Mutating a nanobody against a C40 family peptidase

The target is a C40 family peptidase from Micromonosporaceae, or possibly one domain of it: MVSFALAQVGKRYVYATSGPNTYDCSGLVAAAYAKVGIKLPHQSEQIAAKGRRVPSGQWMPGDVIHTSGHVAIYIGGGKMVEAANPSSGVRVAPVRGGTAYRFL

The starting binder is this nanobody, numbered sequentially rather than by an antibody scheme: QVQLQESGGGLVQAGGSLRLSCAASGHISDNYAMGWFRQAPGKEREFVGAIFWDVGYTSYADSVKDRFTISRDNAKNTVYLEMNNLKPEDTAVYYCAAIRLGLGDISDPANADYWGQGTQVTVSS

Predicted complex (target, then binder):
Amino acid sequence: MVSFALAQVGKRYVYATSGPNTYDCSGLVAAAYAKVGIKLPHQSEQIAAKGRRVPSGQWMPGDVIHTSGHVAIYIGGGKMVEAANPSSGVRVAPVRGGTAYRFL
Amino acid sequence: QVQLQESGGGLVQAGGSLRLSCAASGHISDNYAMGWFRQAPGKEREFVGAIFWDVGYTSYADSVKDRFTISRDNAKNTVYLEMNNLKPEDTAVYYCAAIRLGLGDISDPANADYWGQGTQVTVSS
């Protein structure tokens, strides 16, 4: 599912969408996890509430990084893939903080 | 504009190993995954695996997972395919491709902007 999220880099951010043409932050995460048969809610805080918290030293690619009102997918190396905002769209960015959650 | 050239193909015994190289002439932008496809006689070109150029993340087809490894050397502008425990069904022409991101599916050959000429890999039993 990480490769799916990365393949969406360059697509637009549109609020309340979950693909295939546009995504919002939780829409991208939900669409990526749907590829592996895991259904997540289309809402960032509800996603975090369903996950198991992961200590920062134990993050693995695929973990969901949550900050207030936002989720992204950790890809390793201190980086994440996210549907960031309308001006940036789907992109790779450095992790900006937050708490990781695992759904495996 | 990018040109891709594969090398390292050849004949190898079943269970053997082979390393393919794909040298790119020109700049590979962050908007690409560099991938490998293969085509056996009478079959469609199929996805083998890819590396996302900017982050180094790799993805593989199920049929080659755990046997094939993709890596890159940014200084040489080169992508590698290490193939281990080769089987006769791995016999094919192997193509390097630059696959444009943002089209949804890196395993779809229609999303590749650039292709190499191909290199033959033959695995004898």

All structures and binding effects described here come from computer prediction, not from laboratory measurement.

What does Y57H, in the binder's CDR2, do to the starting design? Predicted affinity falls, so the starting design remains the baseline. Tyr57 lies against Val2, Ser3 and Leu6 on a target helix, while the histidine variant cannot be placed reliably. A smaller, more polar ring probably covers this largely nonpolar patch less well.

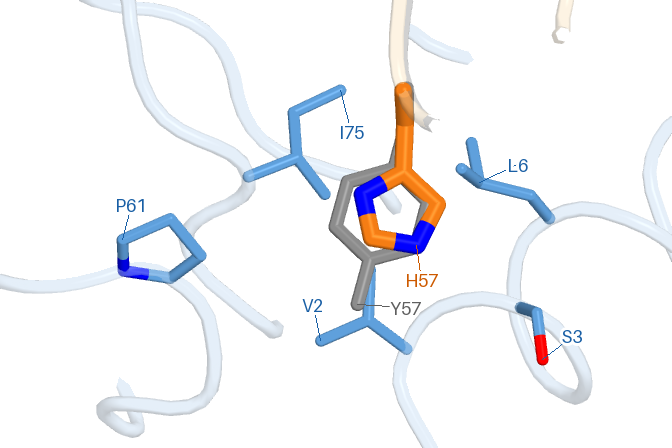
Y57H, overlaid on the earlier design's pose near target Val2, Ser3 and Leu6, with the old side chain gray, the new one orange and target residues blue. The close-ups each come from a single predicted structure, whose polar contacts are dashed; only those that persist from model to model count as bonds in the text.

How does Y57I fare at the same position? It is disfavored by the calculation and is dropped. No dependable binding arrangement emerges, even though isoleucine is hydrophobic. This suggests that the patch suits the reach and flat face of tyrosine, and that greasiness alone is not enough.

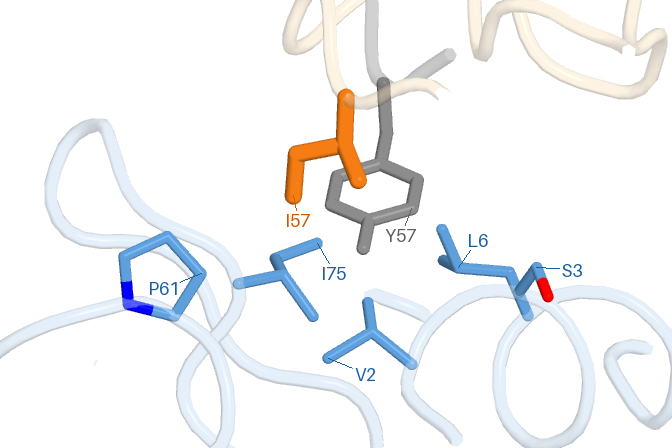
Y57I beside target Val2, Ser3, Leu6, Pro61 and Ile75.

What happens with G102E in CDR3? The variant is predicted to bind more weakly, and glycine stays. The binder's Gly102 hydrogen-bonds, backbone to backbone, with target Ala7 and Val9 at the end of the helix. With glutamate the pose becomes uncertain, perhaps because a negative side chain is awkward to accommodate so close to the target's backbone.

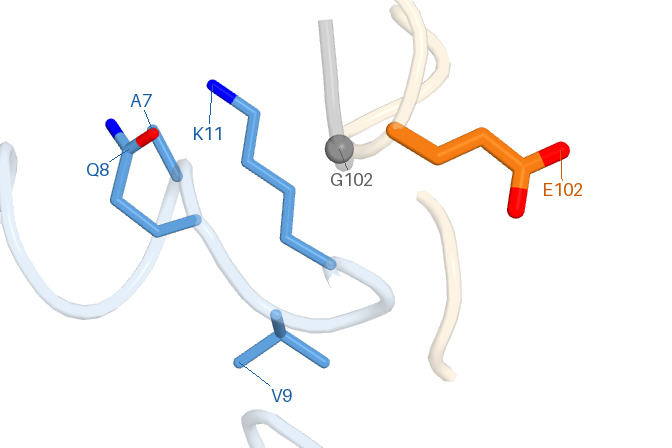
G102E, overlaid on the earlier design's pose near target Ala7, Gln8, Val9 and Lys11.

What comes of pairing F52N with S59G in CDR2? Predicted affinity decreases, and neither is kept. Originally Phe52 rests on target Ser3 and Leu6, and Ser59 grazes Ser3, but the variant has no well-defined placement. Losing the aromatic ring is a plausible cause, though this trial cannot separate the mutations.

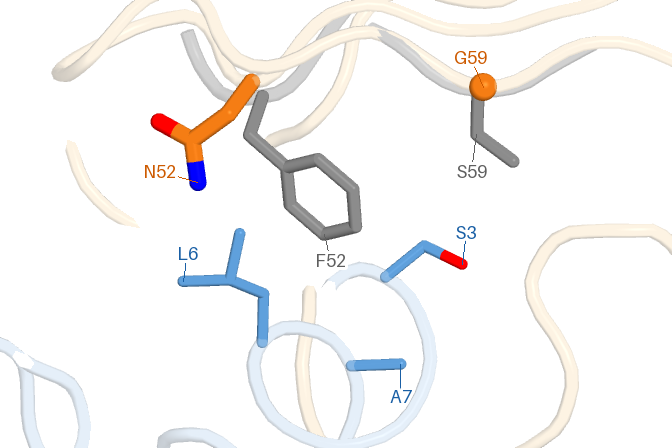
F52N and S59G, overlaid on the earlier design's pose near target Ser3, Leu6 and Ala7.

How does the binder respond to G104Y in CDR3? Predicted affinity falls, leaving the baseline unchanged. Gly104 uses its backbone to hydrogen-bond with target Gln8, whereas the tyrosine variant finds no settled position. A large ring may crowd this part of the interface or distort the loop.

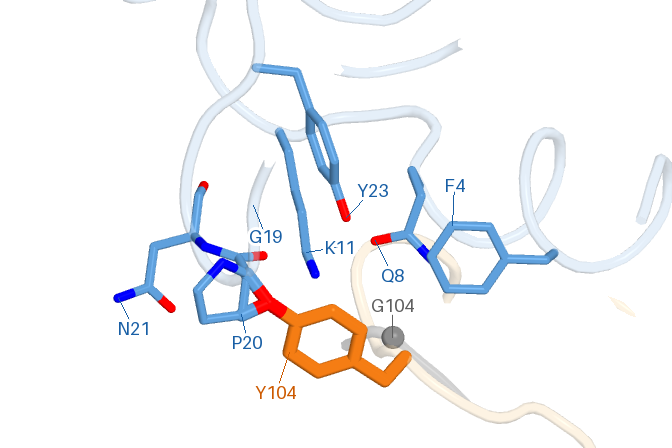
G104Y with target residues including Phe4, Gln8, Lys11 and Tyr23.

What is the effect of D54K together with S59D, both in CDR2? Predicted affinity rises, and this variant becomes the baseline. Asp54 only brushes target Lys79 and Val92, and its replacement, Lys54, makes no lasting contact. Where Ser59 grazes target Ser3, Asp59 sits against it and forms a hydrogen bond. A carboxylate is a good partner for serine, but this trial alone cannot apportion the gain.

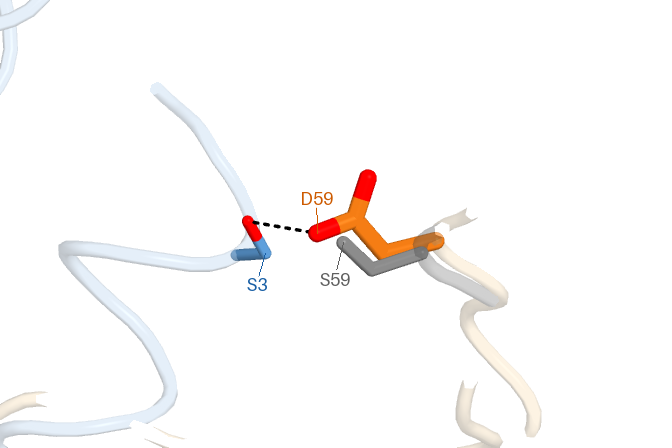
S59D next to target Ser3.

Does F52Y change the picture? Predicted affinity falls sharply, so Phe52 is retained. Its contact with target Ser3 and Leu6 gives way to an unresolved pose. Tyrosine adds only a hydroxyl, which suggests that the site has little room for it or no polar partner to offer.

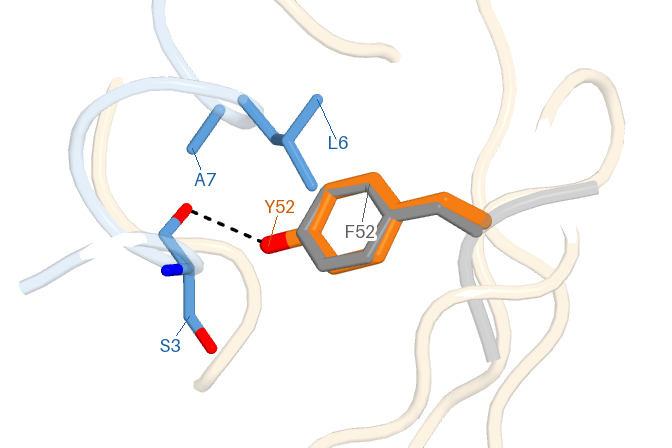
F52Y beside target Ser3, Leu6 and Ala7.

How does Y57H fare with Lys54 and Asp59 in place? It is again disfavored by the calculation and set aside. This time His57 contacts target Val2, Ser3 and Leu6, just as Tyr57 does. The contacts therefore do not explain the loss, although the smaller ring may bury less nonpolar surface.

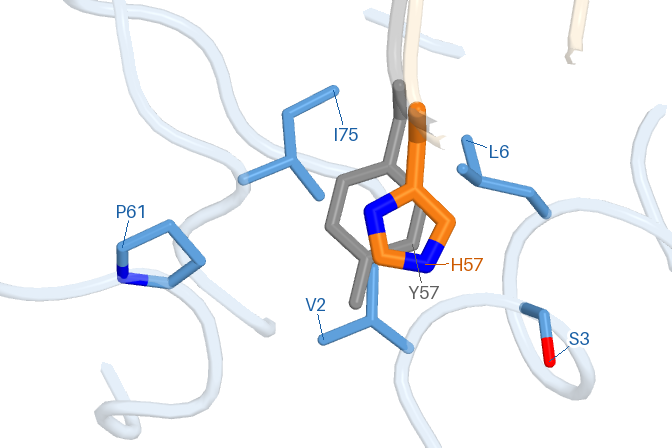
Y57H among target Val2, Ser3, Leu6, Pro61 and Ile75.

What follows from L103V in CDR3? The variant is predicted to bind more tightly and takes over as the baseline. Leu103 lightly touches target Ala7 and Lys11, while Val103 skims only Ala7. The backbone hydrogen bond from binder Gly104 to target Gln8 also disappears. These changes do not account for the gain, but valine's branching near the backbone might steady the loop.

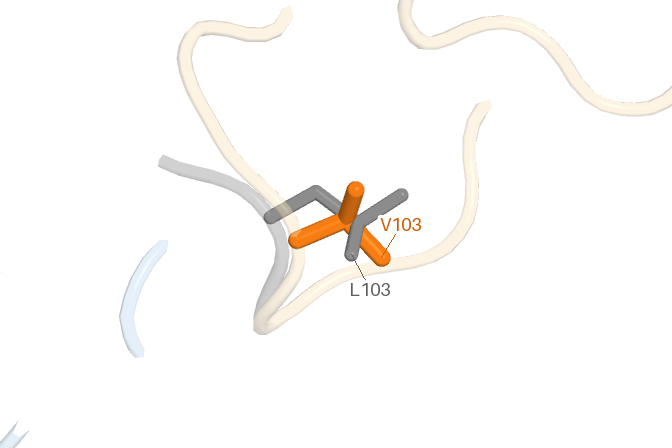
L103V, with no target residue close enough to be drawn.

What if D59S restores the binder's original serine? Predicted affinity decreases, so Asp59 stays. Ser59 still hydrogen-bonds to target Ser3 but lacks aspartate's close packing against it. Because only this position changes, the trial shows that aspartate contributes in its own right, possibly through a snugger fit or a stronger, charged hydrogen bond.

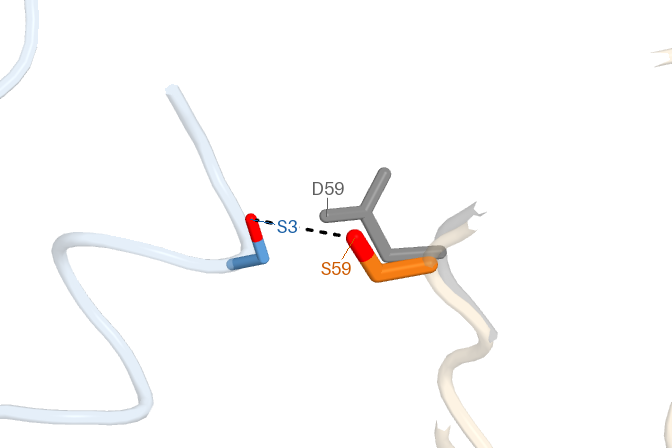
D59S next to target Ser3.

How is G104P received? It is favored by the calculation and joins the baseline. Gly104 at this stage only brushes target Ala7, while Pro104 makes light contact with Phe4, Gln8 and Lys11. Next door, the backbone of binder Val103 gains hydrogen bonds to Gln8 and to the backbone of Ala7. Proline restricts backbone rotation and may hold CDR3 in a shape suited to this pairing, without the bulk of tyrosine.

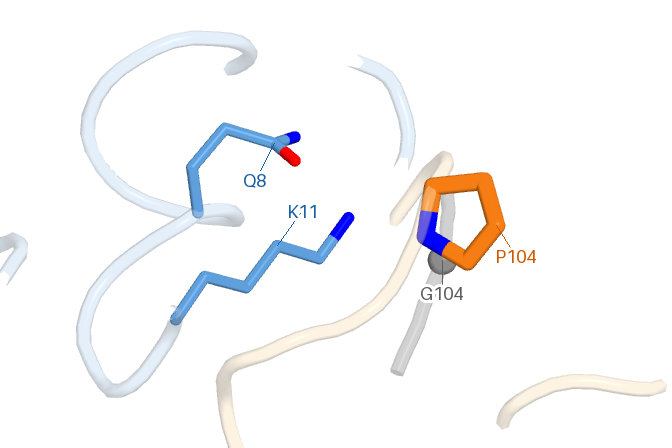
G104P beside target Gln8 and Lys11.

What does G102K do? Predicted affinity is essentially unchanged, and the baseline keeps glycine. Lys102 preserves the backbone hydrogen bond to target Ala7, loses the one to Val9, and leans on Gly10 and Lys11. The added packing seems to offset the lost bond, so a side chain can be tolerated here.

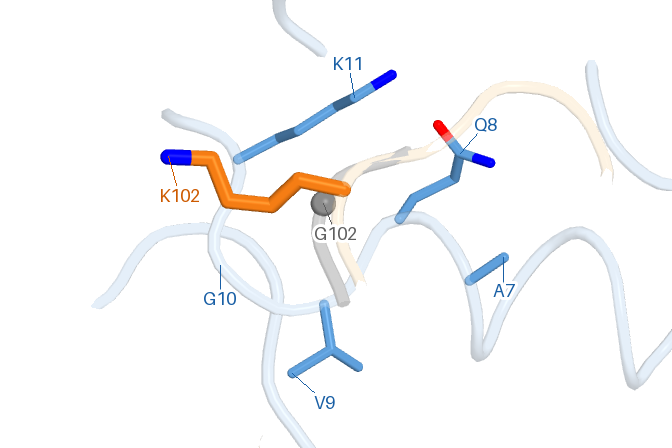
G102K along target Ala7, Gln8, Val9, Gly10 and Lys11.

What results from combining G102L and I106F in CDR3? The variant is predicted to bind much more weakly and is discarded. In the baseline, Gly102 pairs with the backbone of target Ala7 and Val9, and Ile106 grazes Ser3 and Ala7. The variant cannot be positioned with confidence. Extra bulk may push the loop off the helix, but either mutation could be responsible.

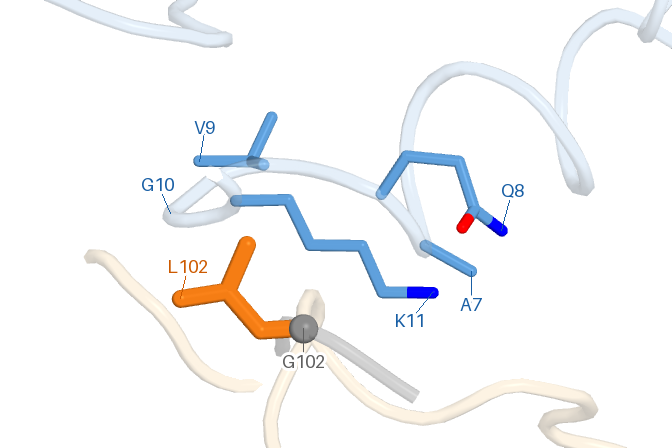
G102L, overlaid on the earlier design's pose near target Ala7, Val9 and Lys11.

How do F52I and I106L fare together? They are strongly disfavored by the calculation, and the baseline stands. No reliable arrangement replaces the packing of Phe52 on target Ser3 and Leu6 or the light touch of Ile106 on Ser3 and Ala7. Losing the flat ring fits the earlier sensitivity of position 52, though I106L may also contribute.

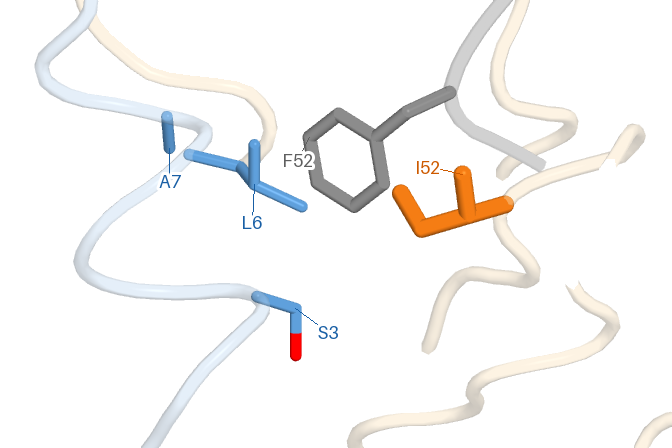
F52I beside target Ser3, Leu6 and Ala7.

What happens when D59Y is introduced? Predicted affinity decreases steeply, and aspartate is kept. Asp59 nestles against target Ser3 and hydrogen-bonds to it, whereas the tyrosine variant has no clear pose. Tyrosine can hydrogen-bond too, but its ring is probably too large for so close an approach.

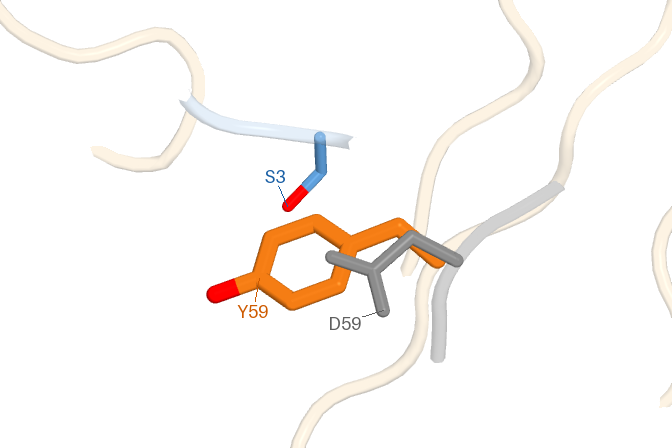
D59Y next to target Ser3.

What is the effect of F52S? Predicted affinity falls by a wide margin, so the mutation is rejected. The variant's placement is uncertain, and a small polar serine is unlikely to cover target Ser3 and Leu6 as Phe52 does. Alongside the tyrosine result, this points to a need for both a good fit and a nonpolar surface.

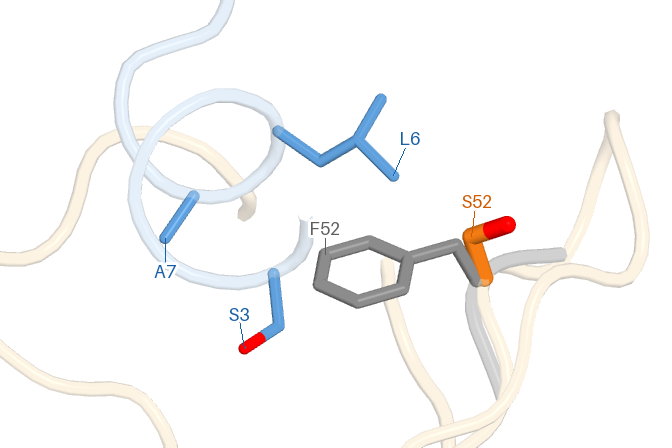
F52S, overlaid on the earlier design's pose near target Ser3, Leu6 and Ala7.

What do Y57I and G102R do in combination? The variant is predicted to bind far more weakly, and neither mutation is carried forward. Compared with Tyr57, Ile57 keeps target Leu6 and picks up Ile75 but loses Val2 and Ser3. Arg102 retains the backbone bond to target Ala7, gives up the one to Val9, and rests on Gly10 and Lys11. Lysine makes that same trade at no clear cost, and Y57I is disfavored alone, so isoleucine is the likelier cause, although arginine is never tested separately.

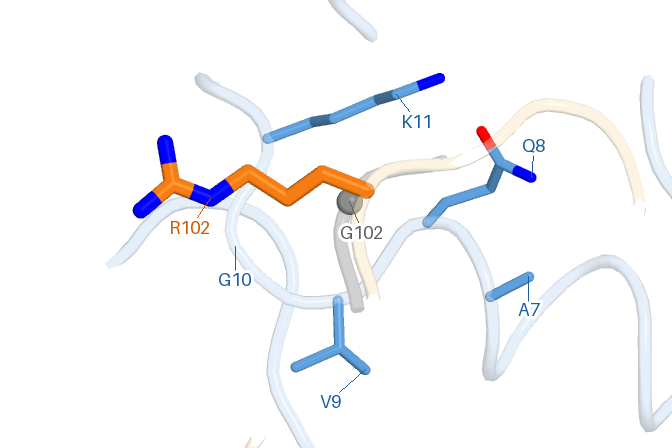
G102R along target Ala7, Gln8, Val9, Gly10 and Lys11.

The best design overall carries D54K, S59D, L103V and G104P. It has a confidently modelled interface and is predicted to bind far more tightly than the starting nanobody.

Its sequence is: QVQLQESGGGLVQAGGSLRLSCAASGHISDNYAMGWFRQAPGKEREFVGAIFWKVGYTDYADSVKDRFTISRDNAKNTVYLEMNNLKPEDTAVYYCAAIRLGVPDISDPANADYWGQGTQVTVSS

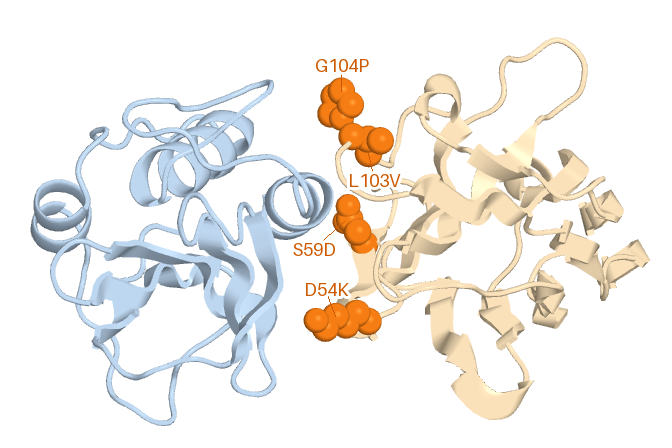
The whole final complex, with the target pale blue, the binder pale orange and side chains that differ from the start as orange spheres.

The predictions favor a binder that covers the target's Val2 to Gln8 helix with CDR2 and pairs with the end of that helix through the CDR3 backbone. In CDR2, they favor phenylalanine at 52 over target Ser3 and Leu6, tyrosine at 57 over Val2, Ser3 and Leu6, and aspartate at 59 as a compact hydrogen-bond partner for Ser3. Binder Val55 adds nonpolar contact with target Leu6, Ile75 and Val92, though it is never varied. Binder Lys54 is carried along with no demonstrated role of its own.

In CDR3, Leu101, also never varied, lies on target Val9. Glycine at 102 pairs with the backbone of target Ala7 and Val9, and lysine there is predicted to do about as well. Valine at 103 and proline at 104 are favored, apparently for a loop shape that offers backbone hydrogen bonds to target Ala7 and Gln8.

The calculations argue against replacing the binder's Phe52, even with tyrosine, and against histidine or isoleucine at 57, serine or tyrosine at 59, glutamate at 102 and tyrosine at 104. Changes at 106 appear only in disfavored pairs, so their own effect remains unknown.